Engineer: The target is a PB1 domain-containing protein from Mesangiospermae, possibly just one domain of it: MVSETQSNTSEAIKFLCSYGGIIHPRSTDGKLRYVGGITRVLSVDRSISFTELIVKLDEFCGYSVTLRCQLPNGDLDTLISIKSDEDLTNIIAVYDEAALMSKSAPSKIRAILSPPKSLNQISPNTSTVNLSSSKSSGSCSPVST

The starting design is a 63-residue minibinder: PPYLTIIVEGGMSAKDQAFFNRLMNKYLYGGMTRKELEKEIKKYRKFFKRYELYDIVEAYIDN

A model of the two together, with the target as the first chain:
């Protein structure tokens, strides 16, 4: 049996992608989890470029997104931004190393997708309260020493 | 409260996705204990292995 055809038949990598929801602490222990929205599994070739990956993620969401990933055994409050081929290669390597340490198949890369929108438009104009705390002193008190 | 919606690409039927989502939502919001969830996963282990669902479960049941 000759199996020289294509060594990447087992070279798929999977992302567990969430969008449209929020990151919220659990009431029992305060640990963060993704609530609501949609969570999807995306399978791609391990050789995928960052640009190709973002195109696929944009297509899944129906709008432009930014990509942040959780480290293996990490928490949702310490997400890593993925903005380049180097970032993508690094996160894949971290997941591969974690799988070797646990003698298992690599876990799906946990990904949070967000629109690249700036912060909400919040009016920066806060009302300033005028303080009228001064009194003309006729002074029945000594000046402090 | 919103339910968890998980879509597993790669051949999971709508029926199978509904089953998995119902089970996870029972655990997350429906009062199923972690021990009860583990029993159900063991009962359906061929299903969980076939669709590679164990790491998805671990993303939601962290200690």
């Amino acid at each position: 049996m000759v199996s020289e055809t294509q060594s990447n038949t087992s070279e798929a990598i999977k992302f567990l992608c969430s969008y449209g929801g929020i990151i919220h602490p659990r009431s029992t222990d305060g640990k963060l989890r993704y609530v609501g929205g949609i969570t999807r599994v995306l399978s791609v070739d391990r050789s995928i470029s960052f640009t190709e990956l973002i195109v696929k993620l944009d297509e899944f969401c129906g709008y432009s997104v930014t990509l942040r990933c959780q480290l293996p055994n990490g928490d949702l409050d310490t997400l890593i931004s993925i903005k380049s081929d180097e970032d993508l290669t690094n996160i894949i390597a971290v997941y591969d190393e974690a799988a070797l340490m646990s003698k298992s198949a690599p876990s799906k890369i946990r990904a949070i997708l967000s629109p690249p929108k700036s912060l909400n438009q919040i009016s920066p104009n806060t009302s300033t309260v005028n303080l009228s705390s001064s009194k003309s002193s006729g002074s029945c008190s000594p000046v402090s020493t | 409260p919103p339910y968890l919606t998980i879509i597993v690409e790669g051949g999971m039927s709508a029926k199978d996705q509904a089953f998995f989502n119902r089970l996870m939502n029972k655990y997350l919001y429906g009062g199923m204990t972690r021990k009860e969830l583990e029993k159900e996963i063991k009962k359906y282990r061929k299903f969980f292995k076939r669709y590679e669902l164990y790491d998805i479960v671990e993303a939601y049941i962290d200690n």

How does it sit?

Analyst: The structures, and every verdict on whether binding rises, falls or holds, are computed rather than measured. The binder's strand pairs with a target strand, T5 and I7 making backbone hydrogen bonds to target T39 and, for I7, V41. On the binder's third helix, I56 rests against target L16, V41 and K108. Binder E52, D55 and D62 form salt bridges with target K14, K108 and K31, respectively.

Engineer: Take L to K at position 4 and V to M at position 8, binder loop residues that graze target T39 and V41, respectively. Is that favourable or unfavourable for binding?

Analyst: Neither; the prediction is neutral. The binder shifts, with M8 making backbone bonds to target T39 and V41 and lying against R40, while K4 skims target G36 and G37. One strand pairing seems to replace a comparable one. The start remains the running best.

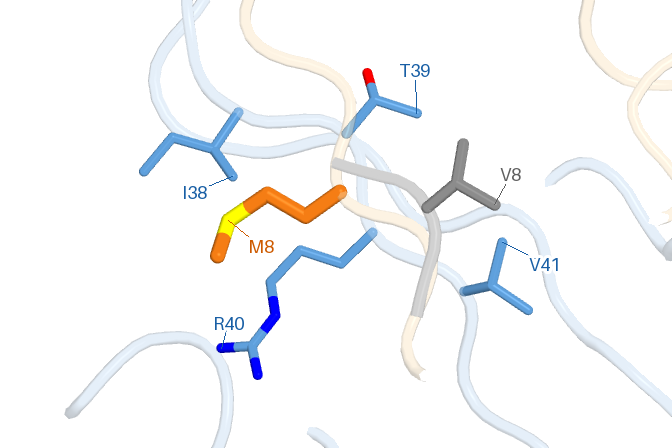
V to M at position 8 near target T39, R40 and V41, with the old side chain gray, the new one orange and target residues blue. The close-ups each come from a single predicted structure, whose polar contacts are dashed; the text follows the consensus of the predictions, so the two can differ.

Engineer: Would L to T at position 4 with A to Y at position 59 give me a better binder? L4 brushes target T39, and A59, on the third helix, hardly reaches target L16.

Analyst: Yes, a far better one, as predicted. T4 hydrogen-bonds to the backbone of target G36. Y59 lies against target L16 and R110 and bonds to S18. Binder D62 also gains a salt bridge to target R110, and binder N63 reaches target Q70 and L76. The ring plausibly fills space alanine leaves empty, though the credit cannot be divided. Both substitutions carry forward.

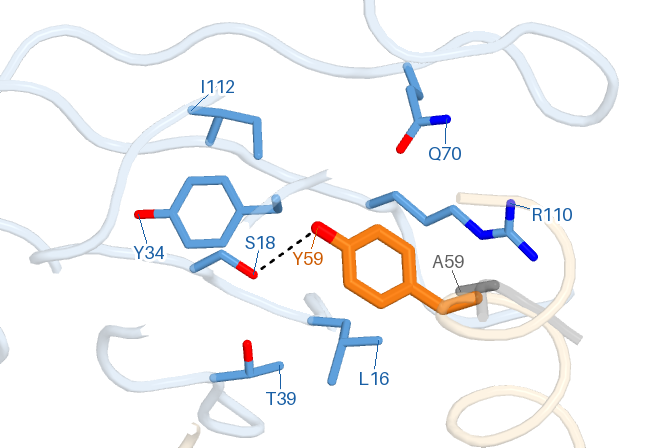
A to Y at position 59, with target L16, S18 and R110.

Engineer: Consider T to I at position 5, F to L at position 20 and Y to S at position 59. T5 pairs with target G37 and T39, F20 in the first helix has no lasting target contact, and Y59 covers target L16 and R110. Weaker than the running best, or stronger?

Analyst: Much weaker, by prediction. I5 keeps the pairing and L20 stays out of contact, but S59 scarcely reaches the ring's partners, and binder D62 loses target R110. The missing ring may explain part of this.

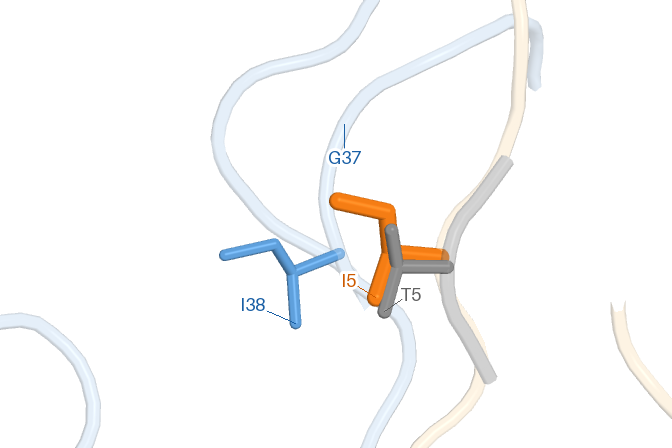
T to I at position 5, with target G37 and I38.

Engineer: Is Y to S at position 59 alone, replacing the ring on target L16 and R110, likely to strengthen binding?

Analyst: No, it is predicted to weaken it. S59 only grazes target L16, and binder D62 again loses its bridge to target R110. Serine seems too small for this surface. The drop is smaller than before, suggesting that the substitution at 5 or 20 also costs something.

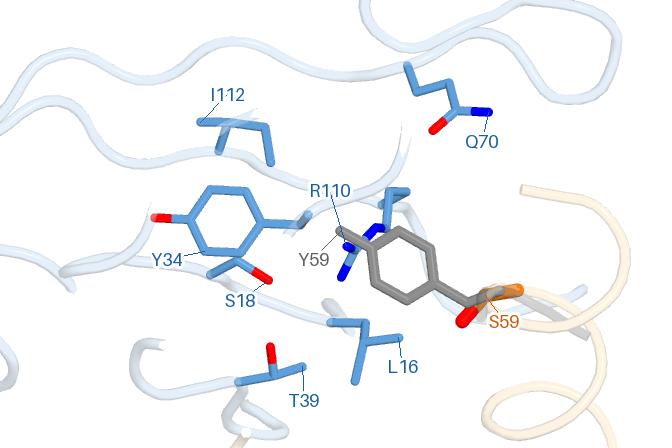
Y to S at position 59, with target L16, S18 and R110.

Engineer: What does V to P at position 8 do to the interaction? The valine just brushes target V41.

Analyst: Nothing notable; the modelled interaction holds. Proline makes the same faint contact, and the loop apparently accepts its restricted backbone. The running best keeps valine.

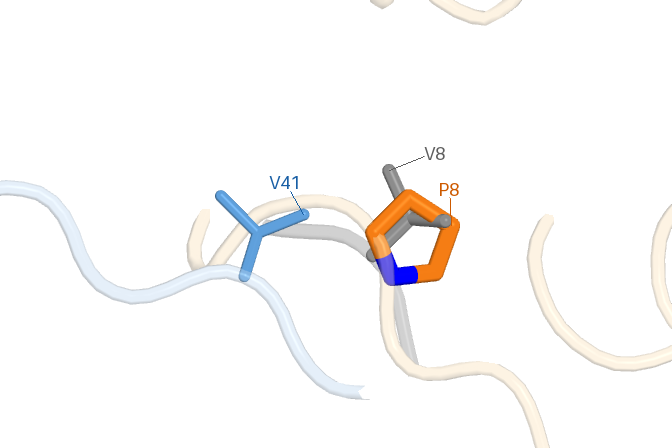
V to P at position 8, beside target V41.

Engineer: Next come Y to E at position 29, Y to T at position 59 and N to T at position 63. Y29, in the first helix, contacts target V35 and G36; Y59 contacts target L16, S18 and R110; terminal N63 contacts target Q70 and L76. Favourable or unfavourable?

Analyst: Unfavourable, in the prediction. E29 has no stable contact, T59 keeps some packing without the bond to target S18, and T63 merely skims target K31. With losses at all three sites, none can be singled out.

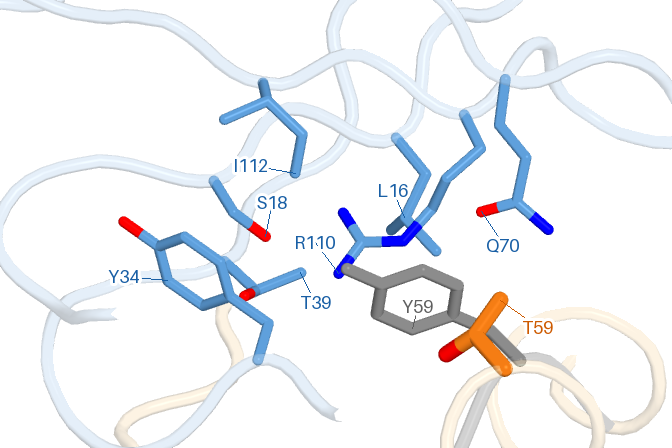
Y to T at position 59, with target L16, S18 and R110.

Engineer: Would Y to K at position 3 plus Y to F at position 59 make a better binder? Loop residue Y3 grazes target G36 and G37, and Y59 bonds to target S18.

Analyst: No, an equivalent one is predicted. K3 stays peripheral, and F59 still covers target L16 and R110 without bonding to S18. That suggests the ring matters more than its hydroxyl, although contacts also change elsewhere, including loss of binder T4's bond to target G36.

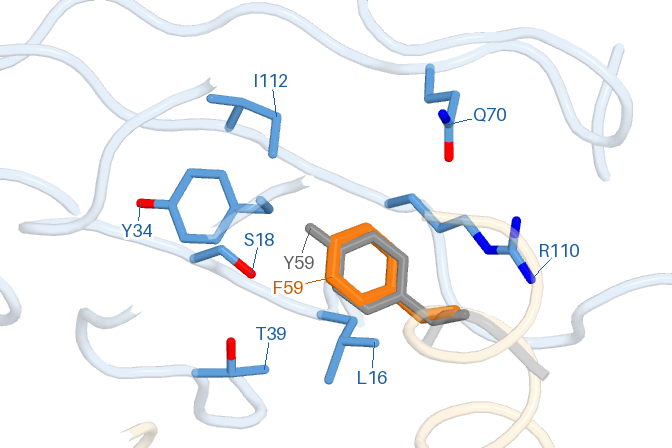
Y to F at position 59, with target L16, S18 and R110.

Engineer: Another variant has T to L at position 4, K to N at position 26 and K to E at position 39. T4 bonds to target G36; the lysines, in the first and second helices, have no lasting target contact. Weaker or stronger?

Analyst: Far weaker, as computed. L4 cannot make threonine's side-chain bond, and binder Y59, D62 and N63 lose polar links to target S18, R110 and Q70. Position 4 is the natural suspect, since N26 and E39 remain out of contact, but they could affect the fold or overall charge.

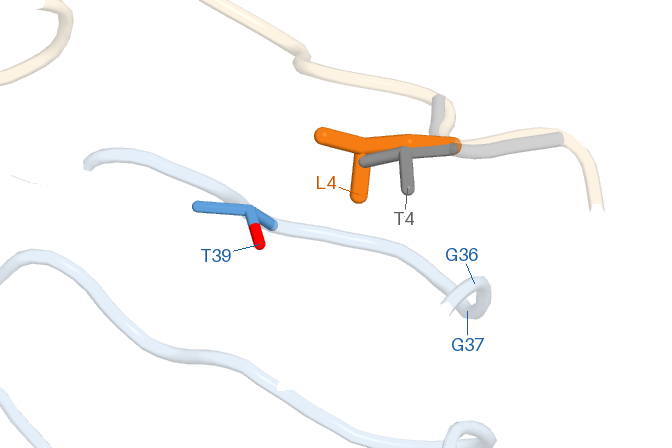
T to L at position 4, with target G36, G37 and T39.

Engineer: Is E to L at position 9 with Y to W at position 59 likely to strengthen binding? Loop residue E9 leans on target V41, and Y59 on target L16 and R110.

Analyst: No, it is expected to be neutral. Both new residues keep that packing, and W59 adds target Y34 and a bond to Q70 in place of S18. The strand's bonds rearrange, and binder T4 loses its bond to target G36. The site seems to accept a larger aromatic ring.

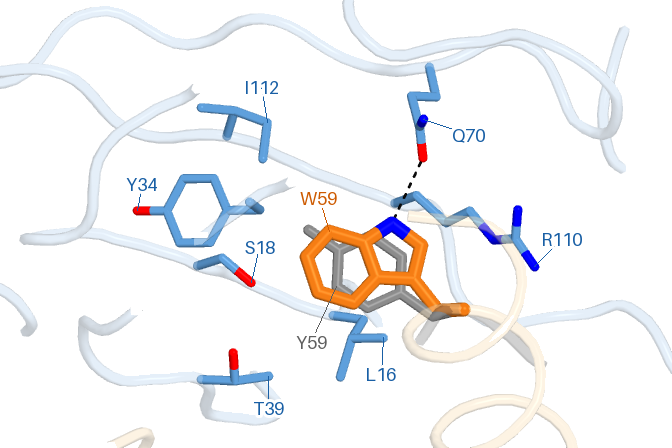
Y to W at position 59, with target L16, Y34, Q70 and R110.

Engineer: What do I to L at position 7 and N to W at position 63 do? I7 lies against target I38 and R40, while N63 meets target Q70 and L76.

Analyst: The predicted interaction holds about level. L7 preserves the strand contacts. W63 spreads over target R33, Y34 and L76, but the Q70 bond goes, as does binder D62's bridge to target R110. Gains and losses may cancel.

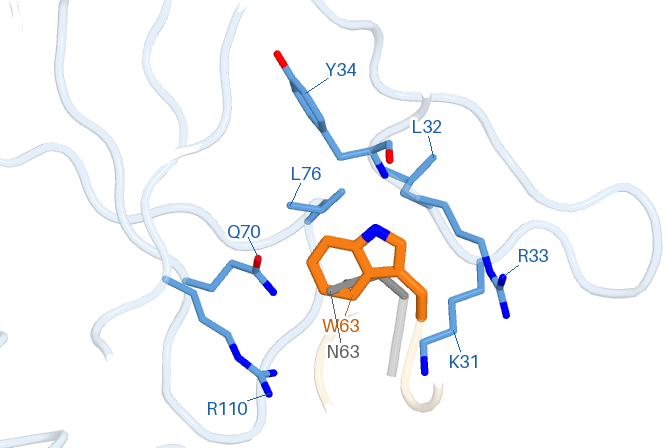
N to W at position 63, with target R33, Y34 and L76.

Engineer: Is T to M at position 5 with E to Y at position 9 favourable or unfavourable? T5 pairs with the target strand and touches its I38; E9 touches target V41.

Analyst: Strongly unfavourable, by prediction. M5 keeps threonine's contacts, and Y9 trades its packing for a bond to target R40. Both binder ends lose contacts: P2 with target V35, and N63 with target Q70 and L76. The local changes don't explain so large a drop.

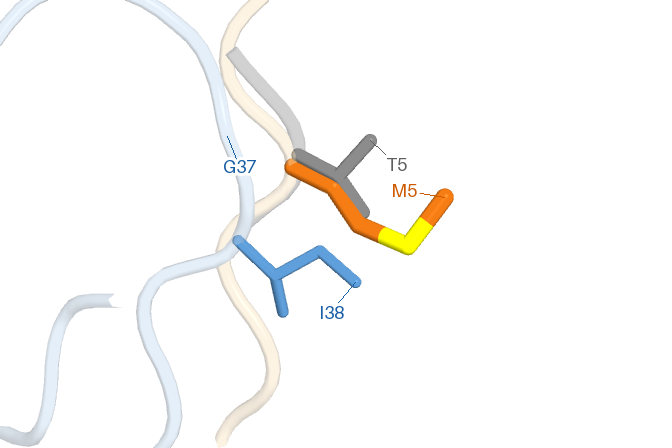
T to M at position 5, with target G37 and I38.

Engineer: Would ordering N to Q at position 63 give me a better binder? The asparagine bonds to target Q70 and rests on L76.

Analyst: Yes, a better binder is predicted. Q63 instead lies along target R33 and hydrogen-bonds to the backbone of Y34. The extra methylene probably lets the amide reach a more suitable partner. This variant becomes the running best.

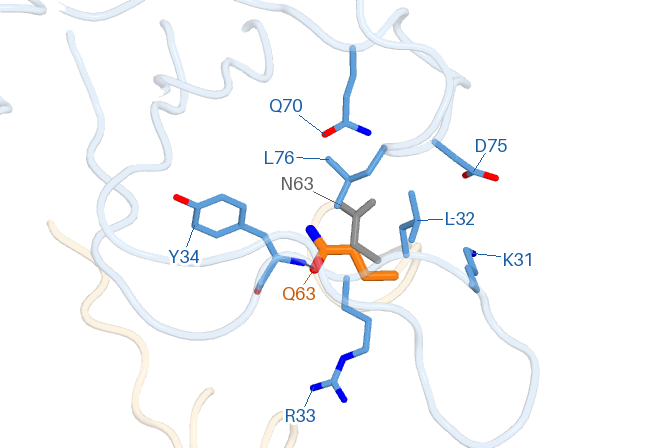
N to Q at position 63, with target R33, Y34, Q70 and L76.

Engineer: On that background, would Y to T at position 59 bind weaker or stronger? The tyrosine still engages target L16, S18 and R110.

Analyst: Weaker, according to the prediction. T59 retains only target R110, binder D62 loses its bridge to that arginine, and binder Q63 loses both new contacts. The ring may help seat the whole end of the helix.

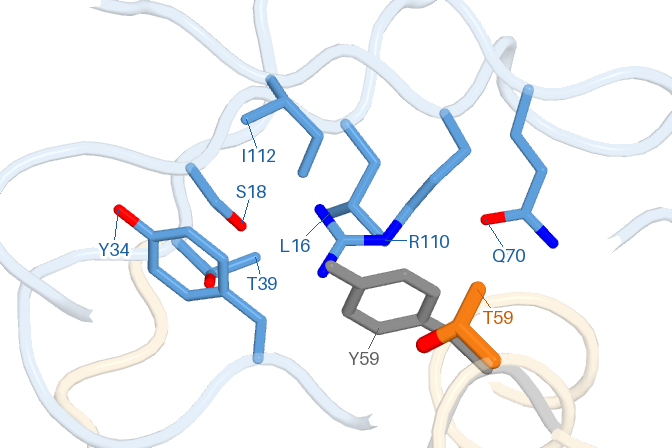
Y to T at position 59, with target L16, Y34 and R110.

Engineer: Take T to V at position 4, E to D at position 9 and Y to F at position 60. T4 bonds to target G36, E9 now grazes target R40 and V41, and Y60 on the third helix bonds to target T39. Likely to strengthen binding?

Analyst: No, modelled binding weakens. V4 and F60 touch the same partners without hydrogen bonds, and binder Y29 loses target V35 and G36. D9 gains a salt bridge to target K14, which apparently cannot make up for the lost hydroxyls and other contacts.

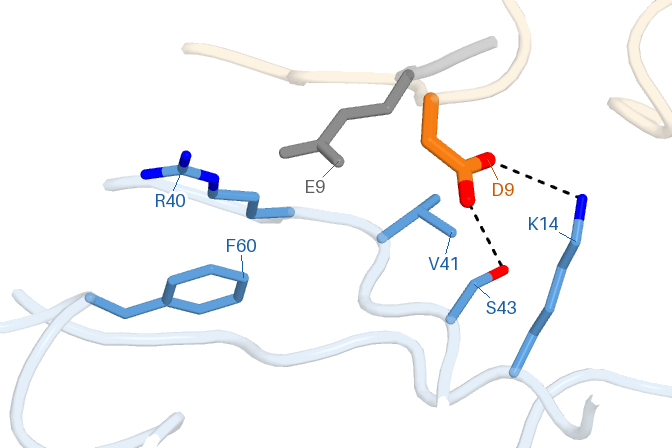
E to D at position 9, with target K14, R40 and V41.

Engineer: What does Y to E at position 59 do, putting an acid where the ring meets target L16, S18 and R110?

Analyst: It loosens the predicted interaction greatly. E59 forms a salt bridge with target R110 but leaves L16 and S18, and binder Y60 loses its bond to target T39. A carboxylate is costly to strip of water and probably suits the surface beside leucine poorly, even with an arginine to pair with.

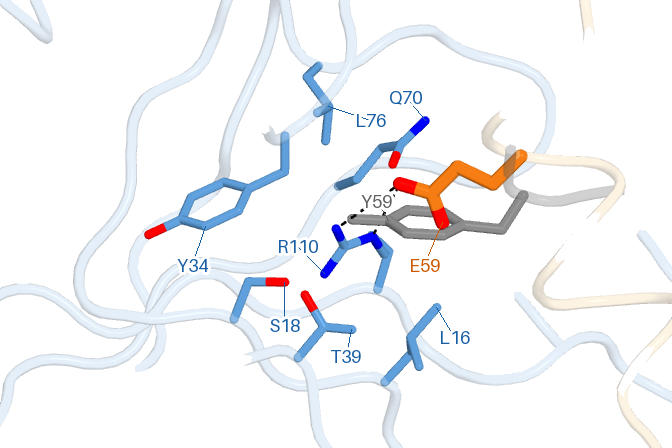
Y to E at position 59, with target L16, S18 and R110.

Engineer: Now T to L at position 4, E to D at position 9 and Q to N at position 63. T4 bonds to target G36, E9 skims target R40 and V41, and Q63 holds target R33 and Y34. Weaker or stronger?

Analyst: Much weaker, as modelled. All three new residues make only glancing contacts. Binder Y29 loses target V35 and G36, and binder Y59 slips off target L16. Undoing the glutamine likely accounts for some of this, and losing threonine may add to it.

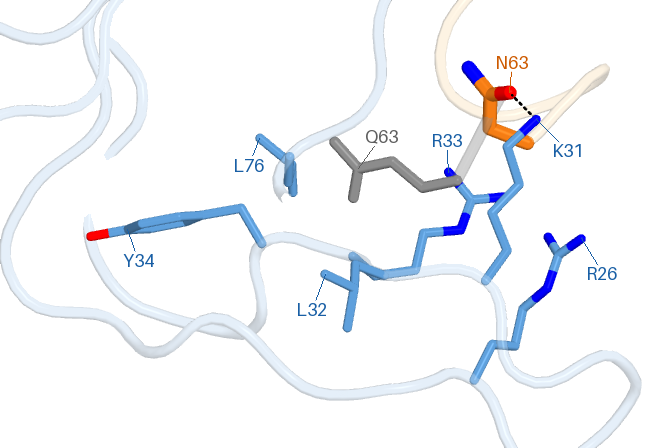
Q to N at position 63, with target R26, R33 and Y34.

Engineer: Is I to L at position 7 alone likely to strengthen binding? I7 sits against target I38 and R40 and pairs with T39 and V41.

Analyst: No, the computed effect is neutral. Leucine keeps all those contacts, presumably because it offers similar hydrophobic bulk and the pairing uses backbone atoms. Isoleucine stays.

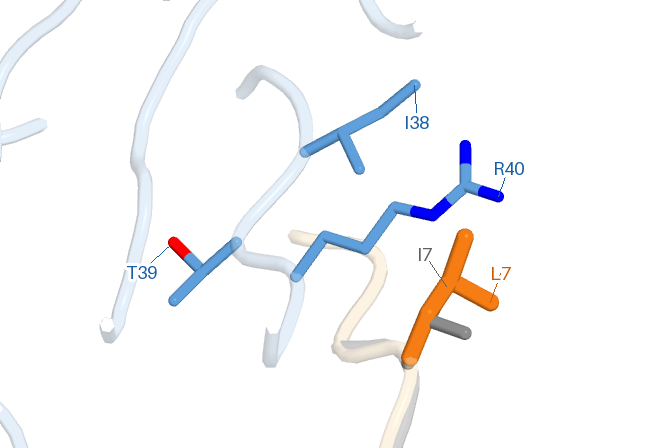
I to L at position 7, with target I38, T39 and R40.

Engineer: What about V to P at position 8, I to V at position 41 and E to Q at position 58? V8 brushes target V41, binder I41 in the second helix has no stable target contact, and E58 in the third grazes target R110.

Analyst: Together they tighten the predicted interaction, and all are kept. The contacts are essentially unchanged and don't explain the gain. Proline alone looks neutral on the earlier background, so the other substitutions or the combination may be responsible.

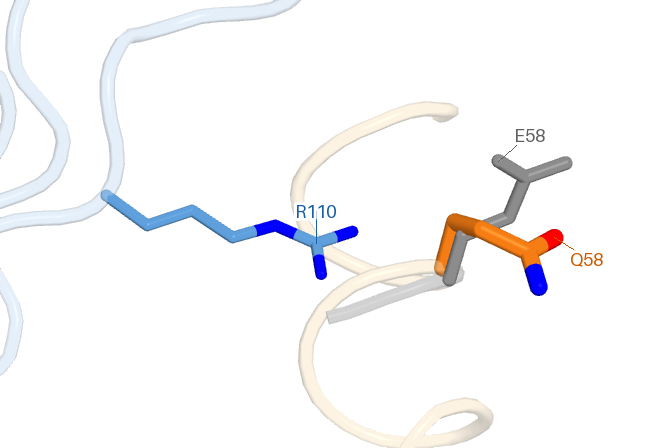
E to Q at position 58, beside target R110.

Engineer: Which design is best overall?

Analyst: That variant, predicted to bind far better than the start. It carries T4, P8, V41, Q58, Y59 and Q63 as its substitutions: PPYTTIIPEGGMSAKDQAFFNRLMNKYLYGGMTRKELEKEVKKYRKFFKRYELYDIVQYYIDQ

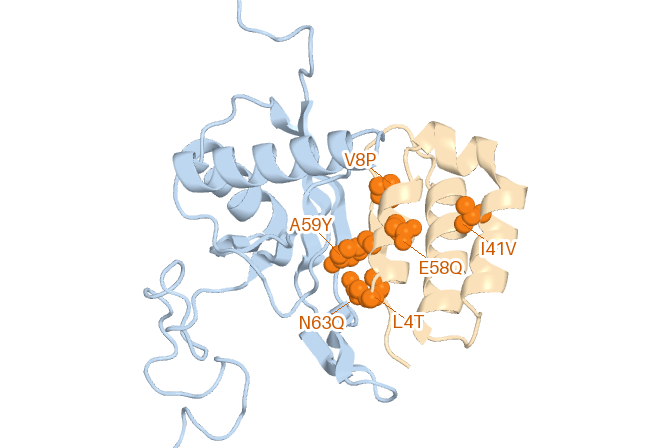
The final complex, with the target pale blue, the binder pale orange and side chains that differ from the start as orange spheres.

Engineer: So what does this target want from a binder?

Analyst: The predictions favour a strand paired with target G37, T39 and V41 through binder positions 5 and 7, with isoleucine or leucine at 7. Beside it, they favour an aromatic ring at binder 59 over target L16 and R110, and glutamine at binder 63 reaching target R33 and Y34. Binder acids E9, E52, D55 and D62 meet target K14, K108 and R110, while binder I56 covers target L16.

Binder T4, Y29 and Y60 supply hydrogen bonds to target G36 or T39 and look worth keeping, as does T5. That evidence comes from combined substitutions, however, and T4's bond sometimes disappears without a net penalty. Be wary of hydrophobic replacements at 4 and 5, and above all avoid small or acidic residues at 59, where even a new salt bridge is not predicted to make up for the ring.